The target is a 2Fe-2S ferredoxin-type domain-containing protein from an unclassified Halobacteriovorax.

Target sequence: MPTVSLVQVTENGELIDEETLSFEIEAGENLWVGLELAGHVLPSGCLAGSCGTCRINVLEGSDNLSKLSVIENDTVEHIKGSYKEAYGETWLEGKEIRLSCRAKVTGDVKIHILKK

Starting nanobody: QVQLQESGGGSVQPGGSLTLSCAASGYTFKLRSYGWFRQAPGKENEGVAAIGSLGSKTTYADSVKGRFTISRDNAKDTVYLRMNSLKPEDTAIYYCASGHSYLLGARFYKYWGQGTQVTVSS

Co-folded model of the target and the binder:
């Protein structure tokens, strides 16, 4: 079973390096749903991939998530634009933004939530 | 708190080899990523090699590819940097760092060791 490692963040979105949770999720399961079934509820809104509330950064294992759909890609691009405006290009470098409600898990992955 | 202690530094002639070790404590070793960085006098801190927590995925600076190998031993909570074919330009203080990325940017690493000196000269 794929393992999802969730690095915890502060209210300001900074990594809490000592707080990493691990969950086992069925292969092919939706990431957001799989975490909920494993006992951890991520932020959500519409769960349809258009509002961006379920946003995450992928730290490791991006190849183990399904490809972005058109809806997810459009939402992710808007999110990137907002972060570039708020925090600049440097903050965004090295980040791989996904919507947990739109990604299926096929192998091990390490993530953290992103704050709006 | 994560604590990192480097060892294995020293002097070696050009073409020689050294292996650096980084002992980690204060947190669950297997859940973190680790990197080696170096700083020569008058130069900026440079990422050398990094190793992830998932499947031990690695990244190397172009200047050390083929000569340096990063590895980790989760049973001993230790990260290694095996350095072969050393050159004078490899002379630097080498730092072990811990984070959650396998990228070479120093900003991705929160905890840092004190450093160990590597000198490559005749």
């Amino acid at each position: 079973m794929p393992t999802v490692s969730l690095v915890q963040v502060t209210e300001n979105g900074e990594l809490i390096d000592e707080e990493t949770l691990s969950f086992e999720i069925e292969a092919g399961e939706n990431l957001w749903v799989g975490l909920e079934l494993a006992g951890h509820v991520l932020p959500s809104g519409c769960l349809a991939g258009s509002c961006g509330t379920c946003r995450i950064n992928v730290l490791e294992g991006s190849d183990n998530l399904s490809k972005l759909s058109v809806i997810e890609n459009d939402t992710v691009e808007h999110i990137k634009g907002s972060y570039k405006e708020a925090y600049g290009e440097t903050w965004l470098e090295g980040k791989e933004i996904r919507l947990s409600c739109r990604a299926k898990v096929t192998g091990d992955v390490k993530i953290h939530i992103l704050k709006k | 708190q994560v604590q990192l202690q480097e060892s294995g530094g020293g002097s070696v002639q050009p073409g020689g080899s050294l292996t650096l070790s980084c002992a980690a404590s204060g947190y669950t070793f297997k859940l973190r990523s680790y990197g080696w960085f170096r700083q020569a006098p008058g130069k900026e801190n440079e990422g050398v090699a990094a190793i992830g927590s998932l499947g031990s995925k690695t990244t190397y600076a172009d200047s050390v590819k083929g000569r340096f190998t990063i590895s980790r031993d989760n049973a001993k909570d230790t990260v290694y940097l095996r350095m072969n074919s050393l050159k004078p330009e490899d002379t630097a203080i080498y730092y072990c760092a811990s984070g959650h990325s396998y990228l070479l940017g120093a900003r991705f690493y929160k905890y840092w060791g004190q450093g160990t000196q590597v000198t490559v000269s005749s």

Nothing here is measured at the bench: the structures and all effects on binding are a model's predictions.

## Variant 1: Ser33 and Leu54

Problem: Numbering each chain sequentially, we put valine in place of binder Ser33 and tyrosine in place of Leu54. Ser33 hydrogen-bonds to target Glu60, as does the backbone of Leu54, which nestles against target Glu60, Asp108, Val109 and Lys110. Is there room for larger side chains?

Solution: The variant ranks worse, so we keep the starting design. The model cannot place it reliably. Valine lacks serine's hydroxyl and tyrosine may be too bulky, but either could be responsible.

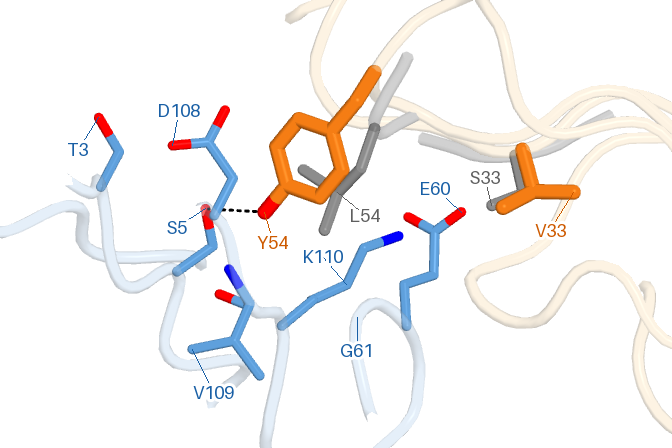
Tyrosine in place of Leu54 and valine in place of Ser33 near target Glu60 and Lys110, with old side chains gray, new ones orange and target residues blue. Here and below, any dashes link polar atoms that lie close in one sampled model; some don't hold up in repeat predictions, and the text doesn't count them.

## Variant 2: Ser33, Ser53 and Leu54

Problem: Take leucine in place of Ser33, phenylalanine in place of Ser53 and tyrosine in place of Leu54. All three original residues hydrogen-bond to target Glu60, and Ser53 also bonds to target Lys110. Can nonpolar bulk do their job?

Solution: Binding is far less likely, by the model, and no dependable pose emerges. Exchanging two small hydroxyl-bearing residues for large greasy ones probably leaves the target's charges short of partners.

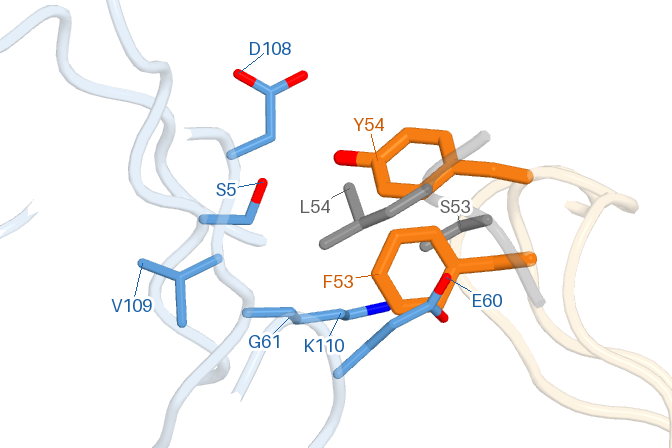
Tyrosine in place of Leu54 and phenylalanine in place of Ser53, near target Glu60 and Lys110.

## Variant 3: Leu54

Problem: Binder Leu54 rests against target Glu60 and Asp108 through Lys110. What does isoleucine in place of Leu54 do?

Solution: The modelled interaction gets stronger, and this becomes the running best. Ile54 keeps the same neighbours and backbone hydrogen bond, while binder Phe108 gains contact with target Gly94. Branching nearer the backbone may improve the fit, though the contacts do not establish that.

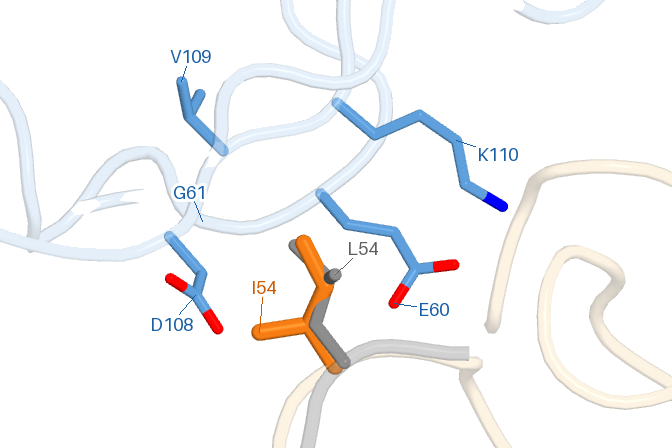
Isoleucine in place of Leu54, beside target Glu60, Asp108, Val109 and Lys110.

## Variant 4: Tyr27 and Gly52

Problem: Binder Tyr27 lies against target Glu18 and hydrogen-bonds to its backbone, while Gly52 only grazes target Glu60. How does isoleucine in place of Tyr27 fare with lysine in place of Gly52?

Solution: The pair ranks far worse, with no trustworthy placement. Despite the nearby acid, lysine may not fit where glycine sits, and isoleucine cannot supply tyrosine's ring or hydroxyl.

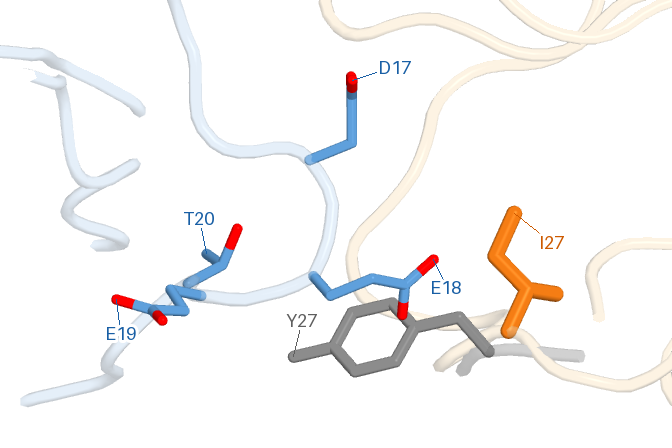
Isoleucine in place of Tyr27, near target Asp17 through Thr20.

## Variant 5: Ser53 and His100

Problem: Consider glutamate in place of both Ser53 and His100. Each original residue hydrogen-bonds to target Lys110; the serine also bonds to target Glu60, and the histidine touches target Val7 and Asp17. Will the lysine welcome two acids?

Solution: These mutations are expected to hurt badly, and the pose becomes uncertain. Repulsion from target Glu60 and Asp17 plausibly outweighs attraction to the lysine.

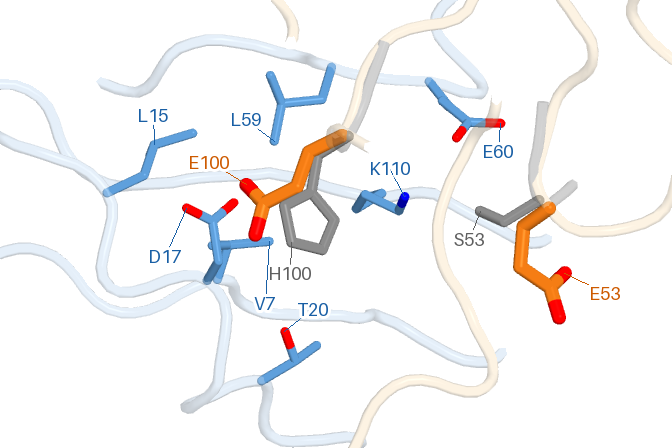
Glutamate in place of His100 and Ser53, overlaid on the earlier pose near target Asp17, Glu60 and Lys110.

## Variant 6: Ile54, Leu103 and Arg107

Problem: Now try leucine in place of Ile54, tyrosine in place of Leu103 and glycine in place of Arg107. Ile54 occupies the patch beside target Glu60, Leu103 brushes target Gly94, and Arg107 forms a salt bridge with target Glu93. What is the net effect?

Solution: The modelled interaction gets much weaker. Leu54 retains its partners and Tyr103 settles against Gly94, but Gly107 makes no lasting contact. Binder Tyr27 and His100 also rearrange their contacts with target Asp17. The lost salt bridge and the return to the less favored leucine probably both contribute.

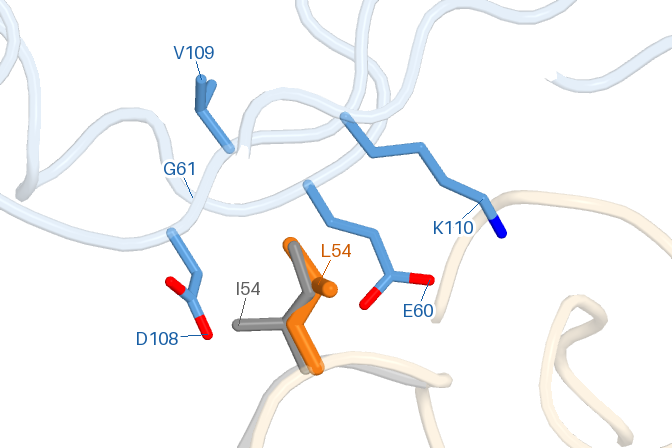
Leucine in place of Ile54, beside target Glu60 and Asp108 through Lys110.

## Variant 7: Leu31 and Arg107

Problem: Binder Leu31 bonds through its backbone to target Lys110, and Arg107 pairs with target Glu93. What follows from arginine in place of Leu31 and tyrosine in place of Arg107?

Solution: By the model, this variant is less likely to bind. Arg31 preserves the backbone bond, but Tyr107 finds no stable partner, and binder Tyr102 loses contact with target Glu60. Suspicion again falls on the missing salt bridge.

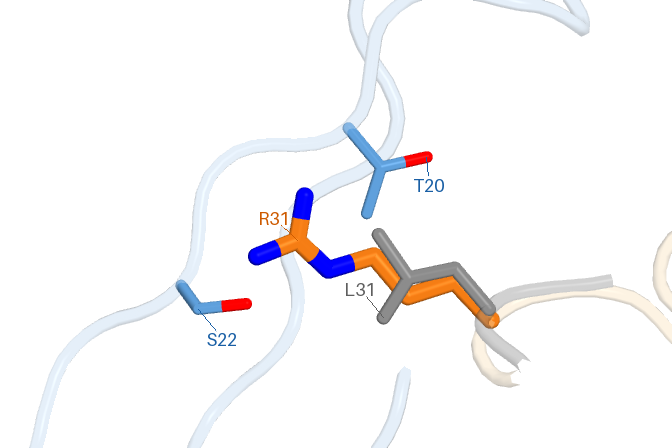
Arginine in place of Leu31, near target Thr20 and Ser22.

## Variant 8: Tyr27, Ser33 and Ser53

Problem: Suppose we have serine in place of Tyr27, arginine in place of Ser33 and aspartate in place of Ser53. Tyr27 holds target Glu18; Ser33 now only skims target Glu60 and Lys110, to which Ser53 hydrogen-bonds. Can the new charges match that pair?

Solution: The variant ranks far worse and has no reliable pose. Complementary charges still need room, so arginine may crowd the site, while serine probably cannot reach as far as Tyr27.

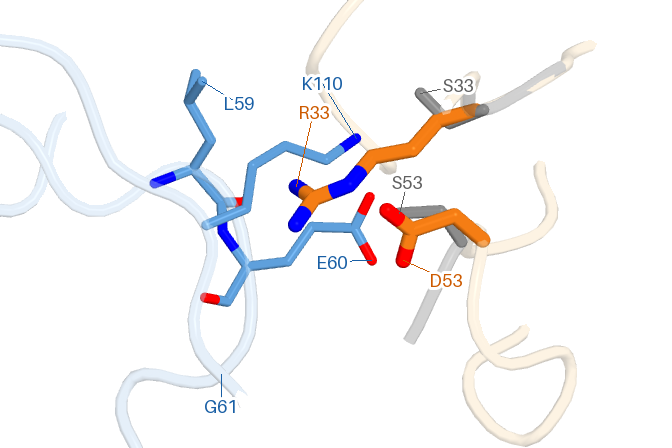
Arginine in place of Ser33 and aspartate in place of Ser53, overlaid on the earlier pose near target Glu60 and Lys110.

## Variant 9: Ser53 and His100

Problem: Binder Ser53 links target Glu60 and Lys110, and His100 touches target Val7, Asp17 and Lys110. What about aspartate in place of Ser53 with isoleucine in place of His100?

Solution: The combination is expected to hurt. Asp53 gains a salt bridge to Lys110 but sits close to the negative Glu60. Ile100 adds contact with target Leu59 and bonds to Lys110 through its backbone instead of its side chain; binder Phe108 leaves target Gly94. Repulsion between the acids is a likely cost, though it is not isolated.

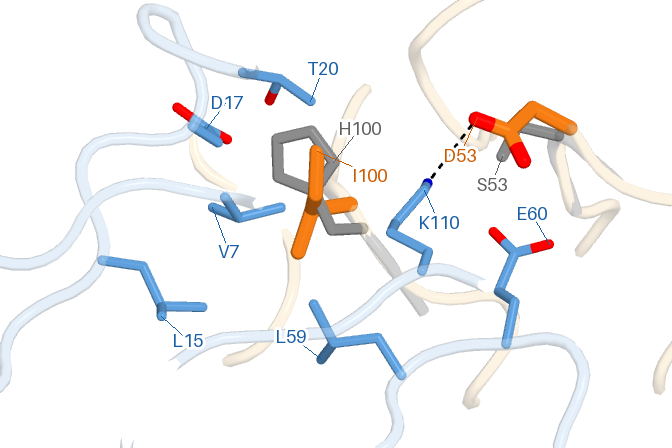
Isoleucine in place of His100 and aspartate in place of Ser53, near target Val7, Leu59, Glu60 and Lys110.

## Variant 10: Tyr27 and Gly52

Problem: Next comes phenylalanine in place of Tyr27, which bonds to target Glu18, and aspartate in place of Gly52, at the fringe of target Glu60. Which way does the ranking move?

Solution: It gets far worse, and the model settles on no convincing arrangement. Both replacements tried at 27 remove the hydroxyl, and both at 52 add a side chain, so either could explain the losses.

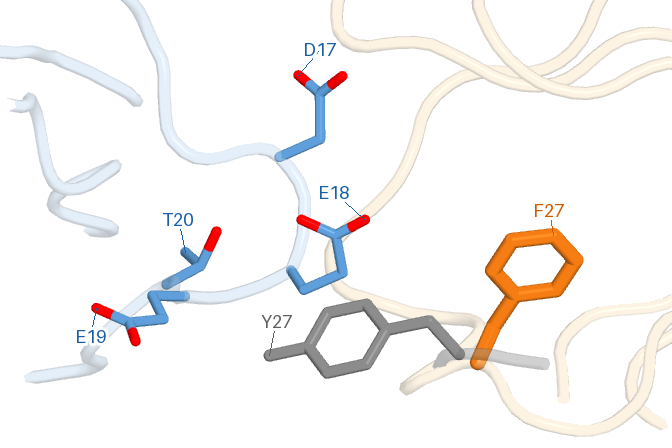
Phenylalanine in place of Tyr27, near target Asp17 and Glu18.

## Variant 11: Leu31 and Tyr111

Problem: Binder Leu31 offers its backbone to target Lys110, while Tyr111 lightly touches target Asp17 and Glu18. What happens with isoleucine in place of Leu31 and methionine in place of Tyr111?

Solution: The ranking hardly moves, and the running best stays. Ile31 keeps the bond and reaches target Thr20, while Met111 just brushes Asp17. Binder Tyr27, Ile54 and His100 lose some packing, perhaps offsetting the gain.

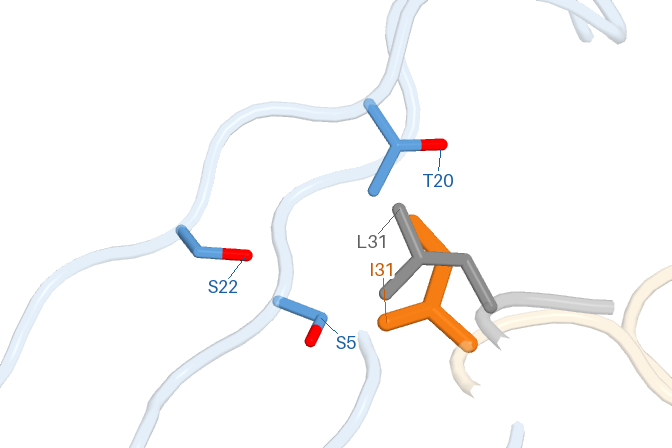
Isoleucine in place of Leu31, near target Ser5, Thr20 and Ser22.

## Variant 12: Ile54, Arg107 and Phe108

Problem: Take threonine in place of Ile54, histidine in place of Arg107 and leucine in place of Phe108. The originals engage the target's Glu60 patch, Glu93 and Gly94, respectively. Do smaller side chains suit these sites?

Solution: The model finds binding much less likely and offers no firm pose. Threonine is more polar, histidine is usually uncharged, and leucine lacks a ring, so several contacts may suffer together.

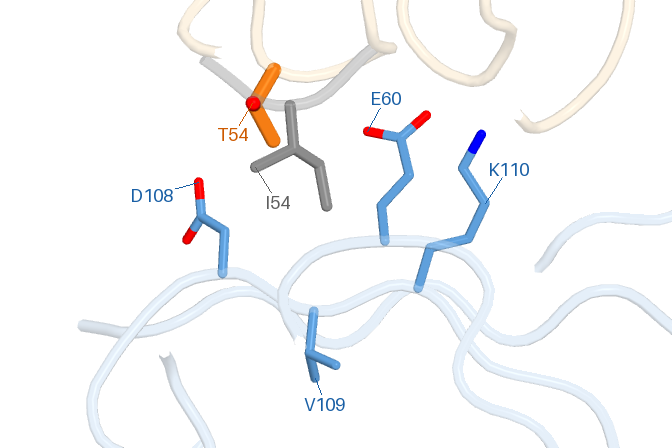
Threonine in place of Ile54, beside target Glu60 and Asp108 through Lys110.

## Variant 13: Charge at Leu31

Problem: Binder Leu31 has its backbone bond to target Lys110. Does aspartate in place of Leu31 make a difference?

Solution: The modelled interaction is about the same, and the mutation is not kept. Asp31 makes the same bond without adding a salt bridge, suggesting that the backbone does the work here.

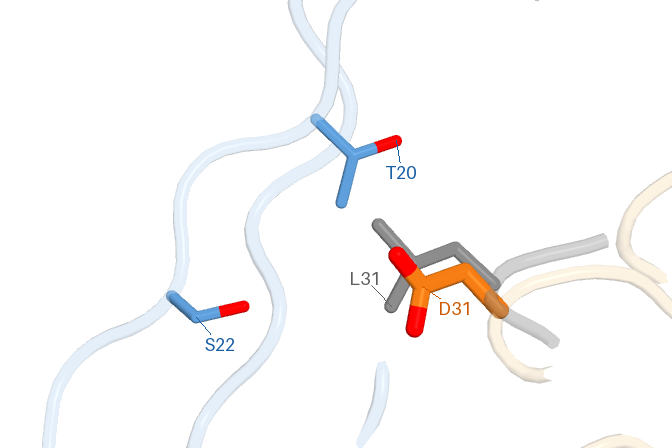
Aspartate in place of Leu31, near target Thr20 and Ser22.

## Variant 14: A ring at Leu31

Problem: With that same bond to target Lys110 at stake, what would you expect from proline in place of Leu31?

Solution: It ranks worse. The bond survives, but binder Tyr27 no longer rests against target Glu18. Proline's restricted backbone may reshape the loop in a way that aspartate does not.

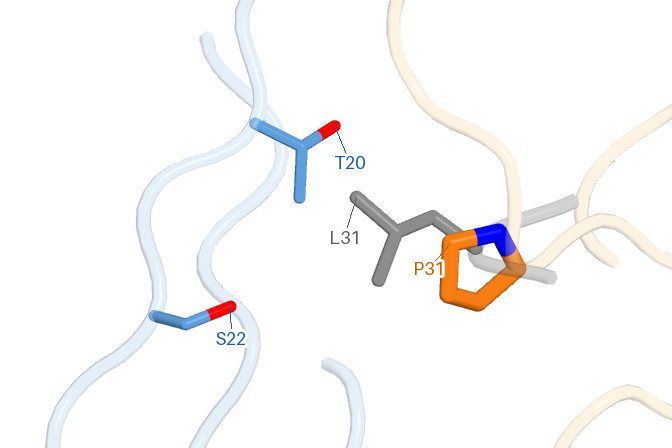
Proline in place of Leu31, near target Thr20 and Ser22.

## Variant 15: Leu31, Ser101 and Leu103

Problem: Combine aspartate in place of Leu31, glutamine in place of Ser101 and tyrosine in place of Leu103. Leu31 bonds to target Lys110, Ser101 has no consistent partner, and Leu103 grazes target Gly94. How does the trio fare?

Solution: It is more likely to bind, by the model, and all three mutations join the running best. Gln101 lies against target Leu59, Tyr103 lies against Gly94, and both hydrogen-bond to the Gly94 backbone. Asp31 adds contact with target Thr20. Binder His100 trades target Asp17 for Leu15 and Leu59 and gains a backbone bond to Lys110, while binder Arg32 loses its bond to the Asp17 backbone. Since Asp31 alone changes little, the longer reach at 101 and 103 is the likelier explanation.

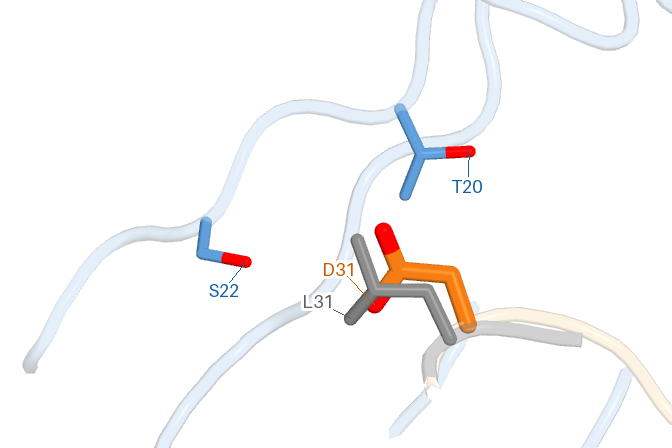
Aspartate in place of Leu31, beside target Thr20 and Ser22.

## Variant 16: Ser56 and Arg107

Problem: Binder Ser56 makes no persistent contact, while Arg107 leans on target Glu93 and forms a salt bridge with it. What comes of glycine in place of Ser56 and lysine in place of Arg107?

Solution: The pair is expected to help and is carried into the running best. Lys107 keeps the salt bridge and adds a hydrogen bond to the backbone of target Thr90. That may explain the gain, although Gly56, still without a partner, could help its loop adjust.

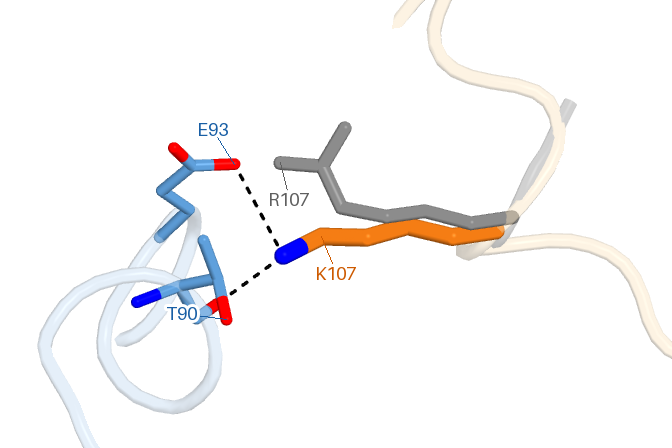
Lysine in place of Arg107, near target Thr90 and Glu93.

## Variant 17: Ile54 and Lys107

Problem: Binder Ile54 fills the patch beside target Glu60, and Lys107 holds target Thr90 and Glu93. What if we put asparagine in place of Ile54 and tyrosine in place of Lys107?

Solution: The modelled interaction gets far weaker, so the running best stands. The binder adopts a different pose: Asn54 skims target Glu11 and Asn12, while Tyr107 meets target Leu6, Ala38 and His40 and bonds through its backbone to Gln8. Removing both a hydrophobic anchor and a positive charge probably undermines the original site.

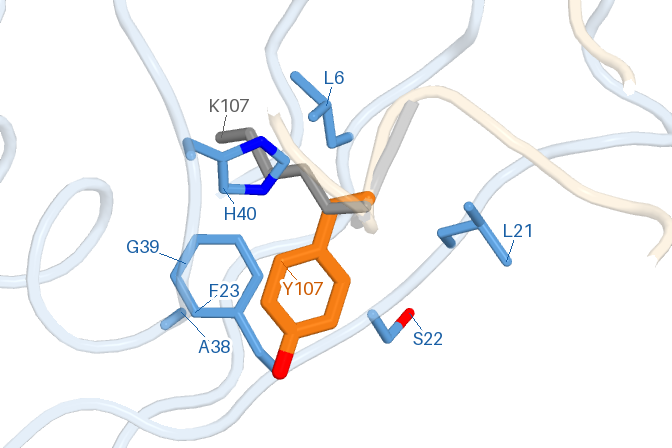
Tyrosine in place of Lys107 near target Leu6, Ala38 and His40, with the old binder overlaid on the new pose.

## What the predictions favor

The overall best is variant 16, which ranks far better than the start and has a confidently predicted interface. It carries Asp31, Ile54, Gly56, Gln101, Tyr103 and Lys107.

Final nanobody: QVQLQESGGGSVQPGGSLTLSCAASGYTFKDRSYGWFRQAPGKENEGVAAIGSIGGKTTYADSVKGRFTISRDNAKDTVYLRMNSLKPEDTAIYYCASGHQYYLGAKFYKYWGQGTQVTVSS

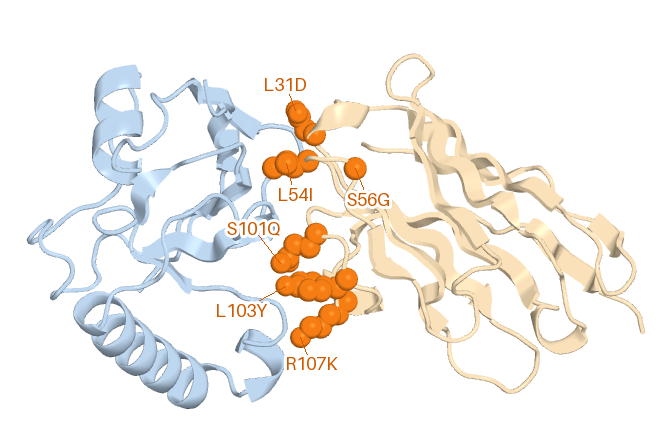
The whole final complex, with the target pale blue, the binder pale orange and side chains that differ from the start as orange spheres.

Around target Glu60 and Lys110, the predictions favor a small hydrogen-bonding serine at binder position 53, hydrophobic isoleucine at 54, and a histidine at 100 that both packs and hydrogen-bonds. Toward target Leu59 and Gly94, they favor glutamine at 101 with tyrosine at 103, supported by binder Phe108. Position 107 appears to need a positive charge for target Glu93. Around target Asp17 and Glu18, the best design retains aromatic Tyr27 and Tyr111, plus salt bridges to Asp17 from its own Arg32 and Lys110, neither of which is varied.

Position 31 tolerates leucine or aspartate, but proline is disfavored. Other patterns to avoid, inferred from combined mutations, are charged side chains at 52, acids or bulk at 53, larger residues at 33, polar or aromatic residues at 54, and loss of Tyr27 or the charge at 107.